# Substitutions in a nanobody against a Rhizopogon lectin domain protein

The target was a ricin B lectin domain-containing protein from Rhizopogon.

Target sequence: MDGLPDERGYYIGSTESSHSGEPLWANLDDKGVTSAGPEKKTVWSMHYLDRKKGICYFGHPESGGYGGIHHEERDARRMEEPQHWIIKKGDDGYIVTREFDGEELFAHVDKDGKVSASATHHSWVFEPANEK

Starting nanobody (numbered sequentially, not by an antibody scheme): EVQLQESGGGLVQAGGSLRLSCAASGRTSSIIAMGWFRQAPGKEREFVAEIVWSDGNTYYADSVKGRFTISRDNAKNTVYLQMNSLKPEDTAVYYCAAATSDRPNYKYWGQGTQVTVSS

Backbone model:
Amino acid sequence: MDGLPDERGYYIGSTESSHSGEPLWANLDDKGVTSAGPEKKTVWSMHYLDRKKGICYFGHPESGGYGGIHHEERDARRMEEPQHWIIKKGDDGYIVTREFDGEELFAHVDKDGKVSASATHHSWVFEPANEK
Amino acid sequence: EVQLQESGGGLVQAGGSLRLSCAASGRTSSIIAMGWFRQAPGKEREFVAEIVWSDGNTYYADSVKGRFTISRDNAKNTVYLQMNSLKPEDTAVYYCAAATSDRPNYKYWGQGTQVTVSS
Repeated sequence: MDGLPDERGYYIGSTESSHSGEPLWANLDDKGVTSAGPEKKTVWSMHYLDRKKGICYFGHPESGGYGGIHHEERDARRMEEPQHWIIKKGDDGYIVTREFDGEELFAHVDKDGKVSASATHHSWVFEPANEK
Repeated sequence: EVQLQESGGGLVQAGGSLRLSCAASGRTSSIIAMGWFRQAPGKEREFVAEIVWSDGNTYYADSVKGRFTISRDNAKNTVYLQMNSLKPEDTAVYYCAAATSDRPNYKYWGQGTQVTVSS
């Protein structure tokens, strides 16, 4: 009833299209870099620490790691540890935030597919994936 | 305002075992997760293990999977790290940390306990 995503696998993408009008799905490559492109290549697992407050983290079952954004460099990458985020229902999707150095930042993807932590708001689409 | 106190560190031979404890006090009802981190001299602090309060799920760094087990005492605000098959590479100061519902990043830390694994 809280409108937040269930604990299951998702493709996670931008509510906005790329410069060429293509979808932007967040994908983790074999070098541990997360970026967004038109294909659904990565299933993210959704996990809550506190569902009432939307405190969560994103697993990457294929690699056994986690999705996240590097504290100092702000780029999106595979993490060896769960990184805690807050998910909230936004206008057209979900807003995903985390505090970096006392500042609330947002998981953000630009029209070139770069995923980072930004002061600019961004809404994400969580599309259920087939689970095994 | 959560206070954390580690115990159980010490000197152990390679292949041996140790069990660390972390007791939480203060405003403990807000805890949503507790974890263990470690820092070797000259290196960055690294994640070791986490246990989630609501469902009891546990998570581990790749370097310790299969050897270390995080657990908690259901009746106390205490977590444990059972460390088996210890290697010299496990030598570090081990820190307990807590995340709370109002501070969901790990904001509360103990002072650490030294673990030394001799070859």

All structures and outcomes here were computed rather than measured, by predicting each complex and scoring its interface.

1. The first mutant combined Y to F at position 59 with R to N at position 103, and it scored above the starting nanobody. In CDR2, losing the hydroxyl removed a hydrogen bond to target Y57, but the ring still lay against target Y57, Y66 and P82. In CDR3, N103 made a hydrogen bond to target E99, whereas arginine had lacked a steady partner. Either substitution could have supplied the gain, and both were carried forward as the working design.

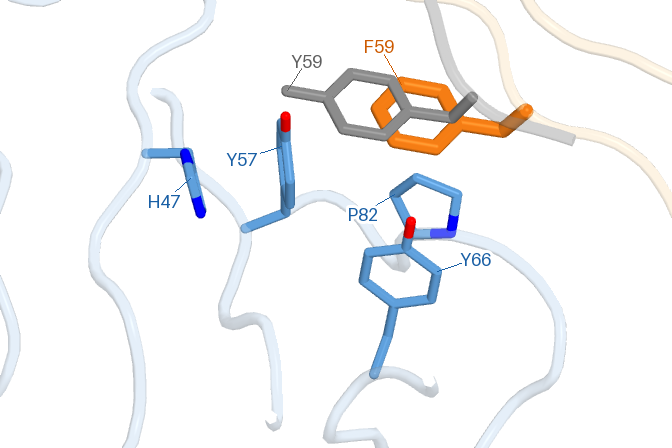
Y to F at position 59, with the old side chain in gray, the new one in orange, and target H47, Y57, Y66 and P82 in blue. These views use one predicted model apiece and draw its polar contacts as dashes; the text goes by what most predictions agree on, which may be fewer bonds.

2. F to W at position 59, with Y to L at position 106, scored far below the working design. Tryptophan reached target H47 and hydrogen-bonded to target Y57 but left target P82. In CDR3, leucine still met target H84, though without an aromatic face to offer it, and the bond from binder N103 to target E99 disappeared. Neither substitution could be blamed alone, and both were dropped.

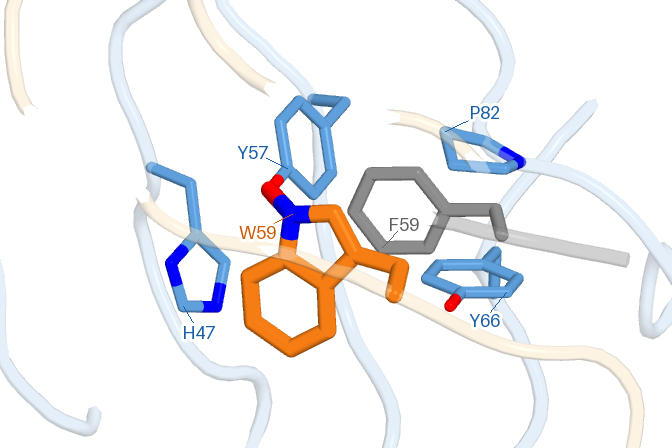
F to W at position 59, beside target H47, Y57, Y66 and P82.

3. The next mutant carried A to F at position 33, F to W at position 59 and A to H at position 99. It fell far below the working design, and its complex could not be modelled reliably. Both alanines had only grazed target H84, with binder A33 also near target L49. Three larger side chains may have crowded the site or disturbed the binder's loops.

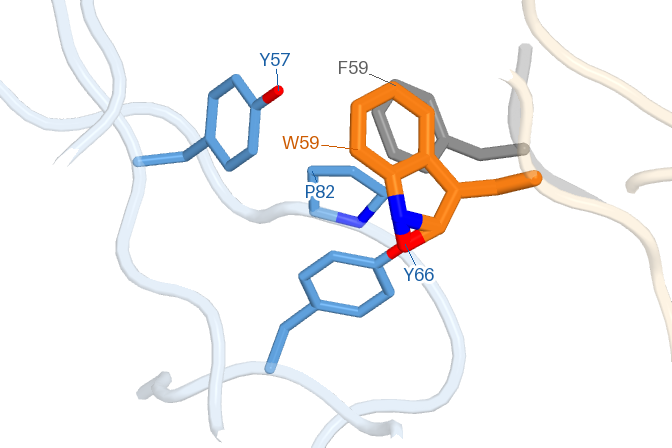
F to W at position 59, with target Y57, Y66 and P82.

4. On its own, P to G at position 104 lifted the score above the working design. Proline in this CDR3 position had rested against target H84, W85 and I86. Glycine gave up that packing but kept the backbone hydrogen bond to target H84, while binder N103 lost its bond to target E99. These losses did not explain the gain, though glycine may have let the backbone settle with less strain. This mutant became the working design.

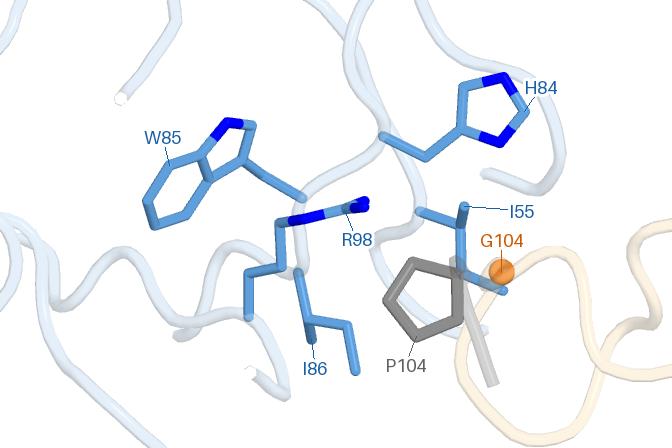
P to G at position 104, among target I55, H84, W85, I86 and R98.

5. Pairing S to T at position 101 with Y to K at position 106 gave a score far below the working design. No dependable placement emerged for this mutant. Binder S101 had sat at the edge of target D50, K53 and I55, and binder Y106 had leaned on target H84. Trading that ring for a flexible, charged chain was a plausible cause, but the branched threonine may also have mattered.

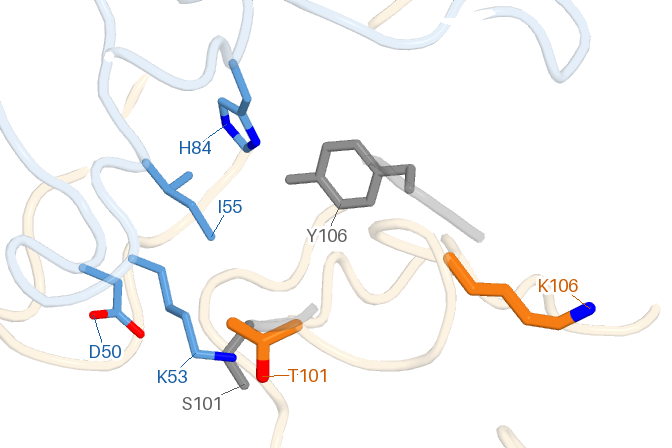
S to T at position 101 and Y to K at position 106, overlaid on the earlier design's pose near target D50, K53, I55 and H84.

6. T to I at position 100 scored about level with the working design. The CDR3 threonine had only brushed target I55, and isoleucine found no consistent partner. Elsewhere, binder D62 gained a salt bridge to target R78 and binder N103 a hydrogen bond to target E99, with no clear benefit. Threonine was retained.

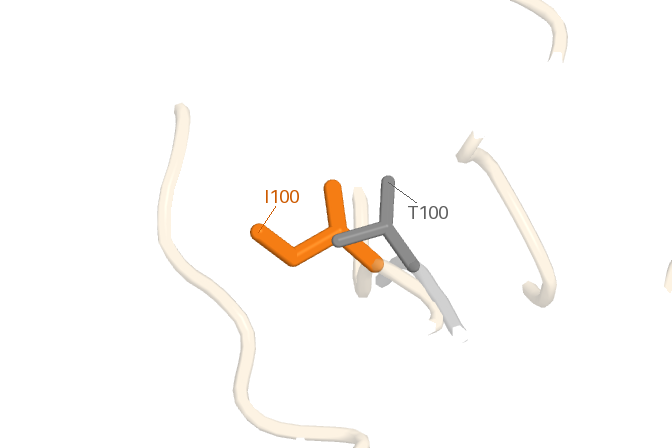
T to I at position 100, with no target residue close enough to be drawn.

7. With G to N at position 104, the score dropped far below the working design. Asparagine kept the backbone bond to target H84, added a hydrogen bond to that residue's backbone, and pressed against target I55, H84 and I86. The contacts alone would have suggested a gain. Since both proline and asparagine trailed glycine, the loop may have needed a shape that a side chain made costly.

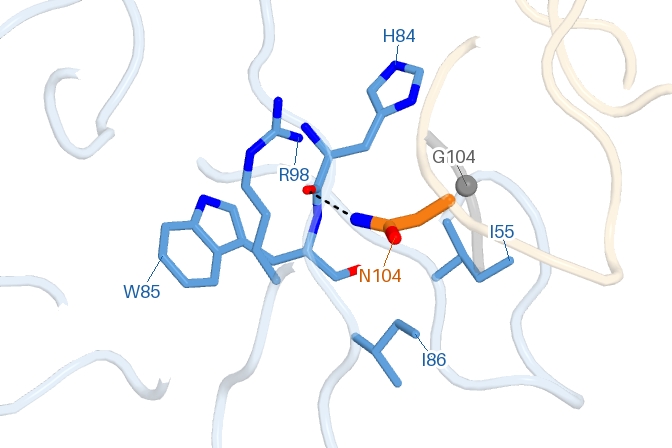
G to N at position 104, among target I55, H84, W85, I86 and R98.

8. S to G at position 101 scored below the working design. Serine's faint contacts with target D50, K53 and I55 gave way to a backbone hydrogen bond to target K53, which did not account for the decline. Serine may have helped to shape CDR3, and it stayed.

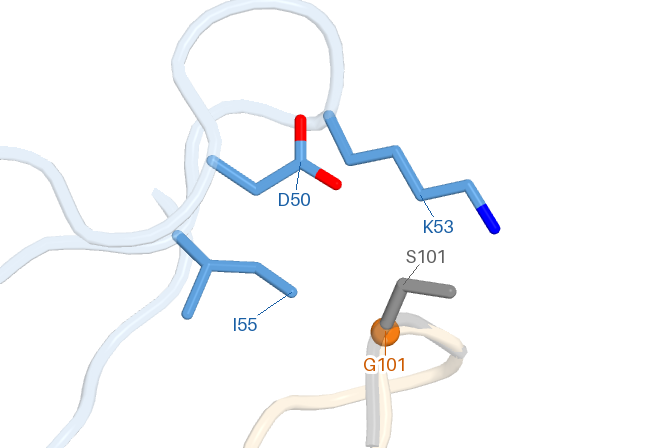
S to G at position 101, near target D50, K53 and I55.

9. Together, F to Y at position 59, N to L at position 103 and Y to W at position 106 scored far below the working design. The predicted complex was too uncertain for contacts to be read. Tyrosine at position 59 had been compatible with the starting interface, so suspicion fell more on a nonpolar leucine near target E99 or a bulkier ring against target H84.

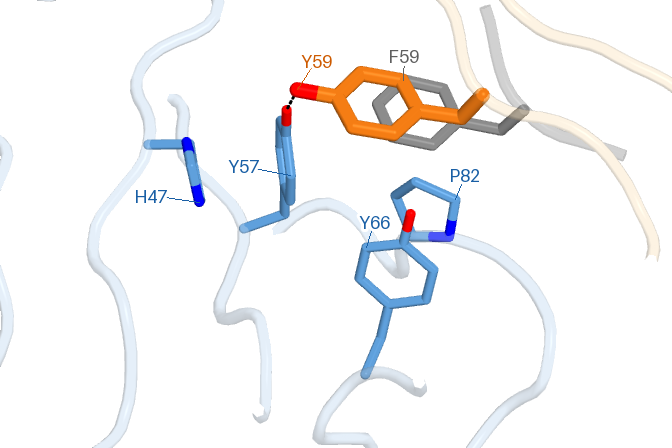
F to Y at position 59, beside target H47, Y57, Y66 and P82.

10. I to F at position 32, in CDR1, put the mutant far below the working design. Isoleucine had nestled against target L49 and I55, whereas the mutant could not be placed with confidence. This small hydrophobic patch apparently suited a branched aliphatic chain better than a large, rigid ring.

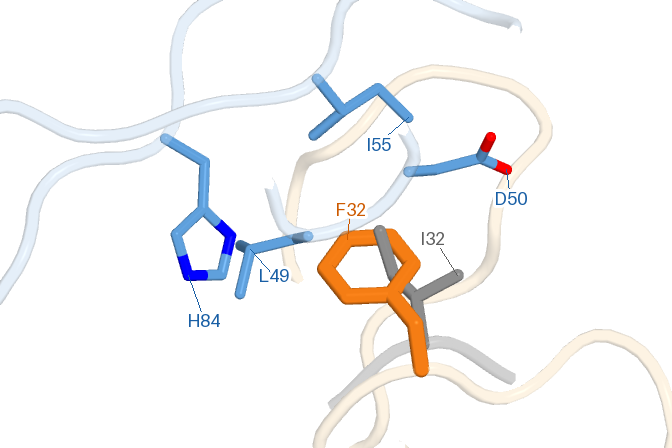
I to F at position 32, with target L49, D50, I55 and H84.

11. A mutant with S to L at position 101 and N to I at position 103 scored far below the working design. Leucine lay against target D50 and K53, which serine had only skirted, while isoleucine stayed at the fringe of target I86 and E99. Both put nonpolar groups beside charged ones, perhaps displacing water without replacing its hydrogen bonds.

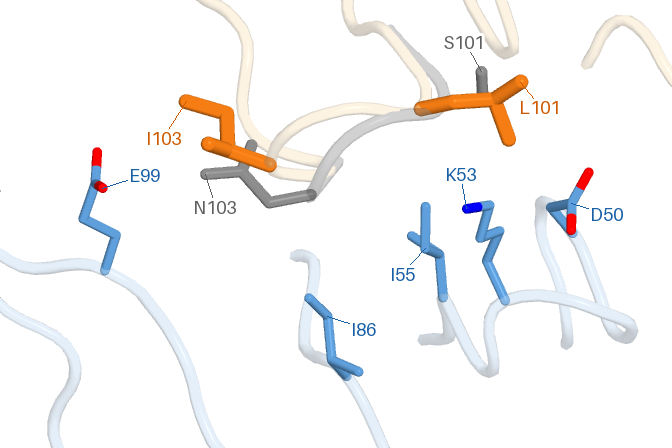
S to L at position 101 and N to I at position 103, near target D50, K53, I55, I86 and E99.

12. E to F at position 50, S to W at position 54 and N to K at position 103 came in far below the working design. Binder E50 had hydrogen-bonded to target H84, and binder S54 had lightly touched target Y48 and L49. The mutant gave no trustworthy arrangement, so the lost bond, the added CDR2 bulk and the new CDR3 charge all remained possible causes.

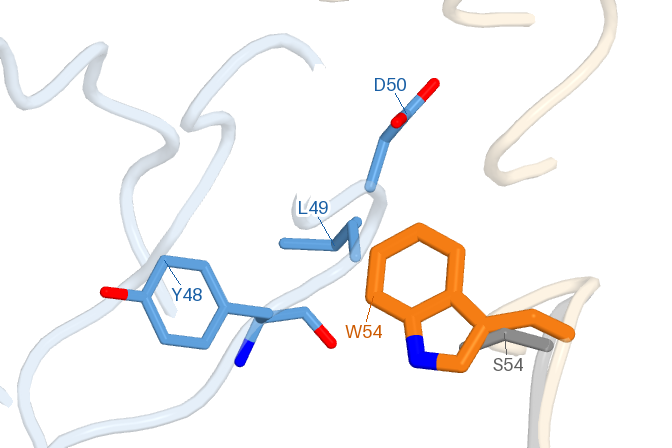
S to W at position 54, overlaid on the earlier design's pose near target Y48, L49 and D50.

13. Combining I to D at position 32 with N to R at position 103 sent the score far below the working design. The binding geometry was unresolved. Arginine had been accommodated in the starting nanobody, which made aspartate the likelier cause, since burying a carboxylate against target L49 and I55 would be costly.

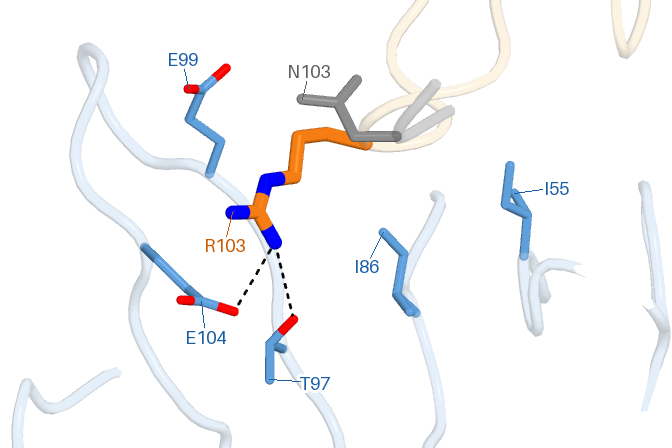
N to R at position 103, with target I55, I86, T97, E99 and E104.

14. I to L at position 32 left the score essentially unchanged from the working design. Leucine preserved the contacts with target L49 and I55 and also reached target D50. An aliphatic chain of the same size seemed to serve equally well, and isoleucine was kept.

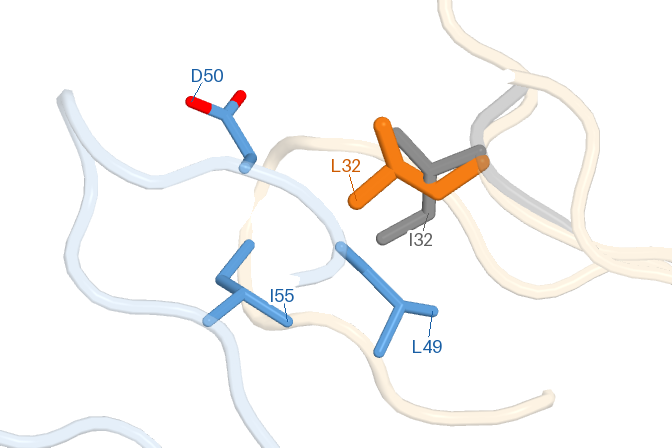
I to L at position 32, beside target L49, D50 and I55.

15. N to Y at position 57, in CDR2, scored far below the working design. Asparagine had just reached the target's own Y57, but the new ring made no lasting contact with the target. Binder N103 regained its hydrogen bond to target E99, so the contacts left this large drop unexplained.

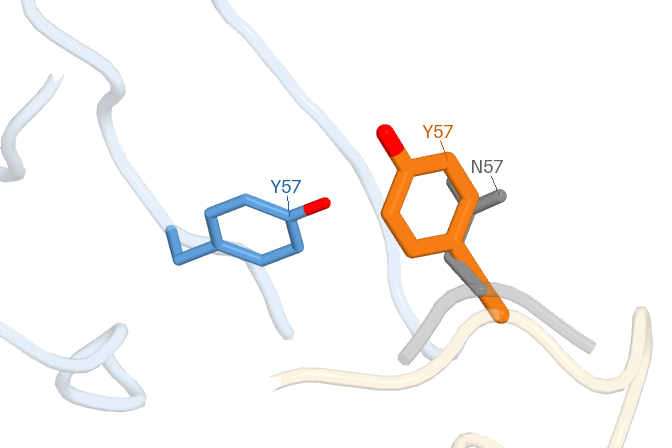
N to Y at position 57 of the binder, near Y57 of the target.

16. E to M at position 50, F to V at position 59 and N to Q at position 105 together scored above the working design. Methionine exchanged glutamate's hydrogen bond to target H84 for packing against target L49 and Y57. The smaller valine held on to target P82 but released target Y57 and Y66. In CDR3, glutamine lay along target R98 instead of hydrogen-bonding to it, and kept the bond to the backbone of target E99. Binder I32 and F47 also gained contacts with target D50 and P82, respectively. Flexible, nonpolar methionine may have suited this surface, with valine making room, but no substitution was tested alone. All three entered the working design.

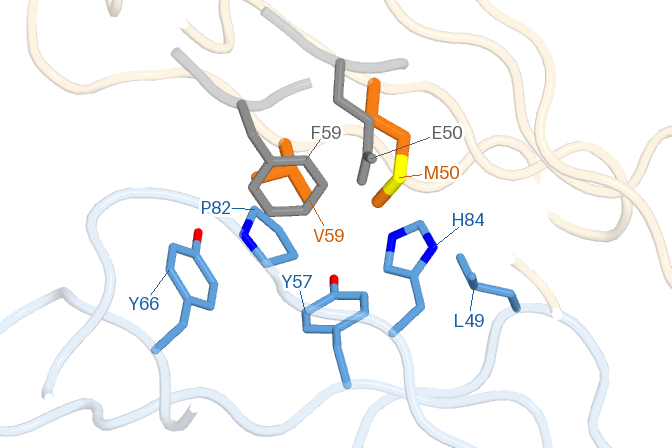
F to V at position 59 and E to M at position 50, among target L49, Y57, Y66, P82 and H84.

17. Y to P at position 106 landed far below the working design. Tyrosine had sat against target H84, which proline hardly reached. The missing ring was a likely cause, possibly compounded by proline's restriction of the backbone.

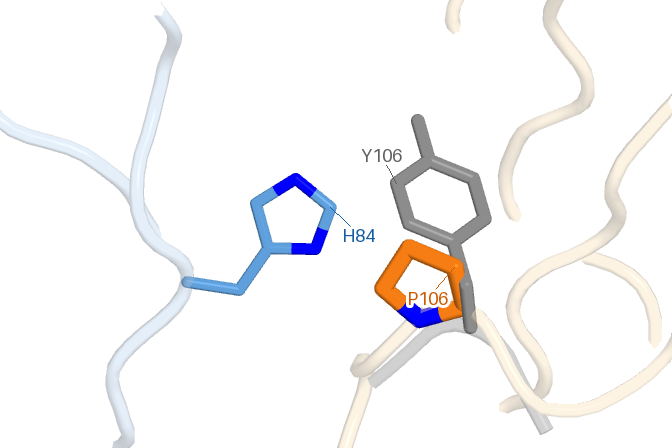
Y to P at position 106, beside target H84.

The best design was mutant 16, which scored far above the start and had a confidently predicted interface. It carried E to M at position 50, Y to V at position 59, R to N at position 103, P to G at position 104 and N to Q at position 105.

Final sequence: EVQLQESGGGLVQAGGSLRLSCAASGRTSSIIAMGWFRQAPGKEREFVAMIVWSDGNTVYADSVKGRFTISRDNAKNTVYLQMNSLKPEDTAVYYCAAATSDNGQYKYWGQGTQVTVSS

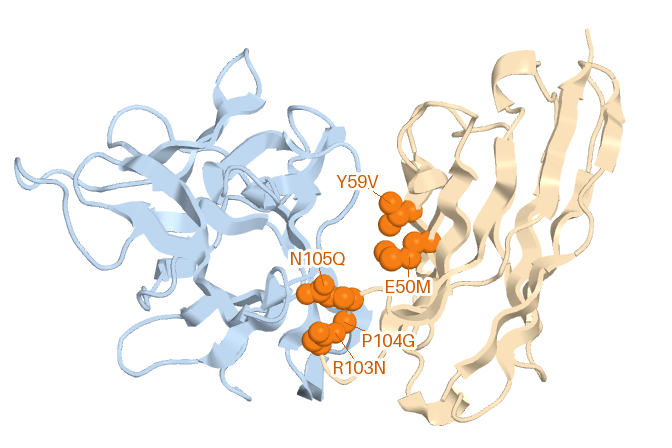
The whole final complex, with the target in pale blue, the binder in pale orange and the side chains that differ from the start as orange spheres.

The predictions favored moderately sized nonpolar side chains over the target's L49, I55, Y57 and P82. That meant isoleucine or leucine at binder position 32, alongside binder M50, V52 and V59, with framework F47 against target E81 and P82. In CDR3, they favored glycine at position 104, bonded through its backbone to target H84, and tyrosine at position 106 against the same histidine. Neutral amides at positions 103 and 105 met the target's R98 and E99 region, although these, like M50 and V59, were only tested in combinations.

The predictions disfavored a ring at position 32 or 57, glycine at position 101, and proline or asparagine at position 104. Every mutant that replaced binder Y106, enlarged binder S101 or put a charge at position 32 scored far below the working design, though most carried other substitutions too. Extra contacts alone were a poor guide to predicted binding.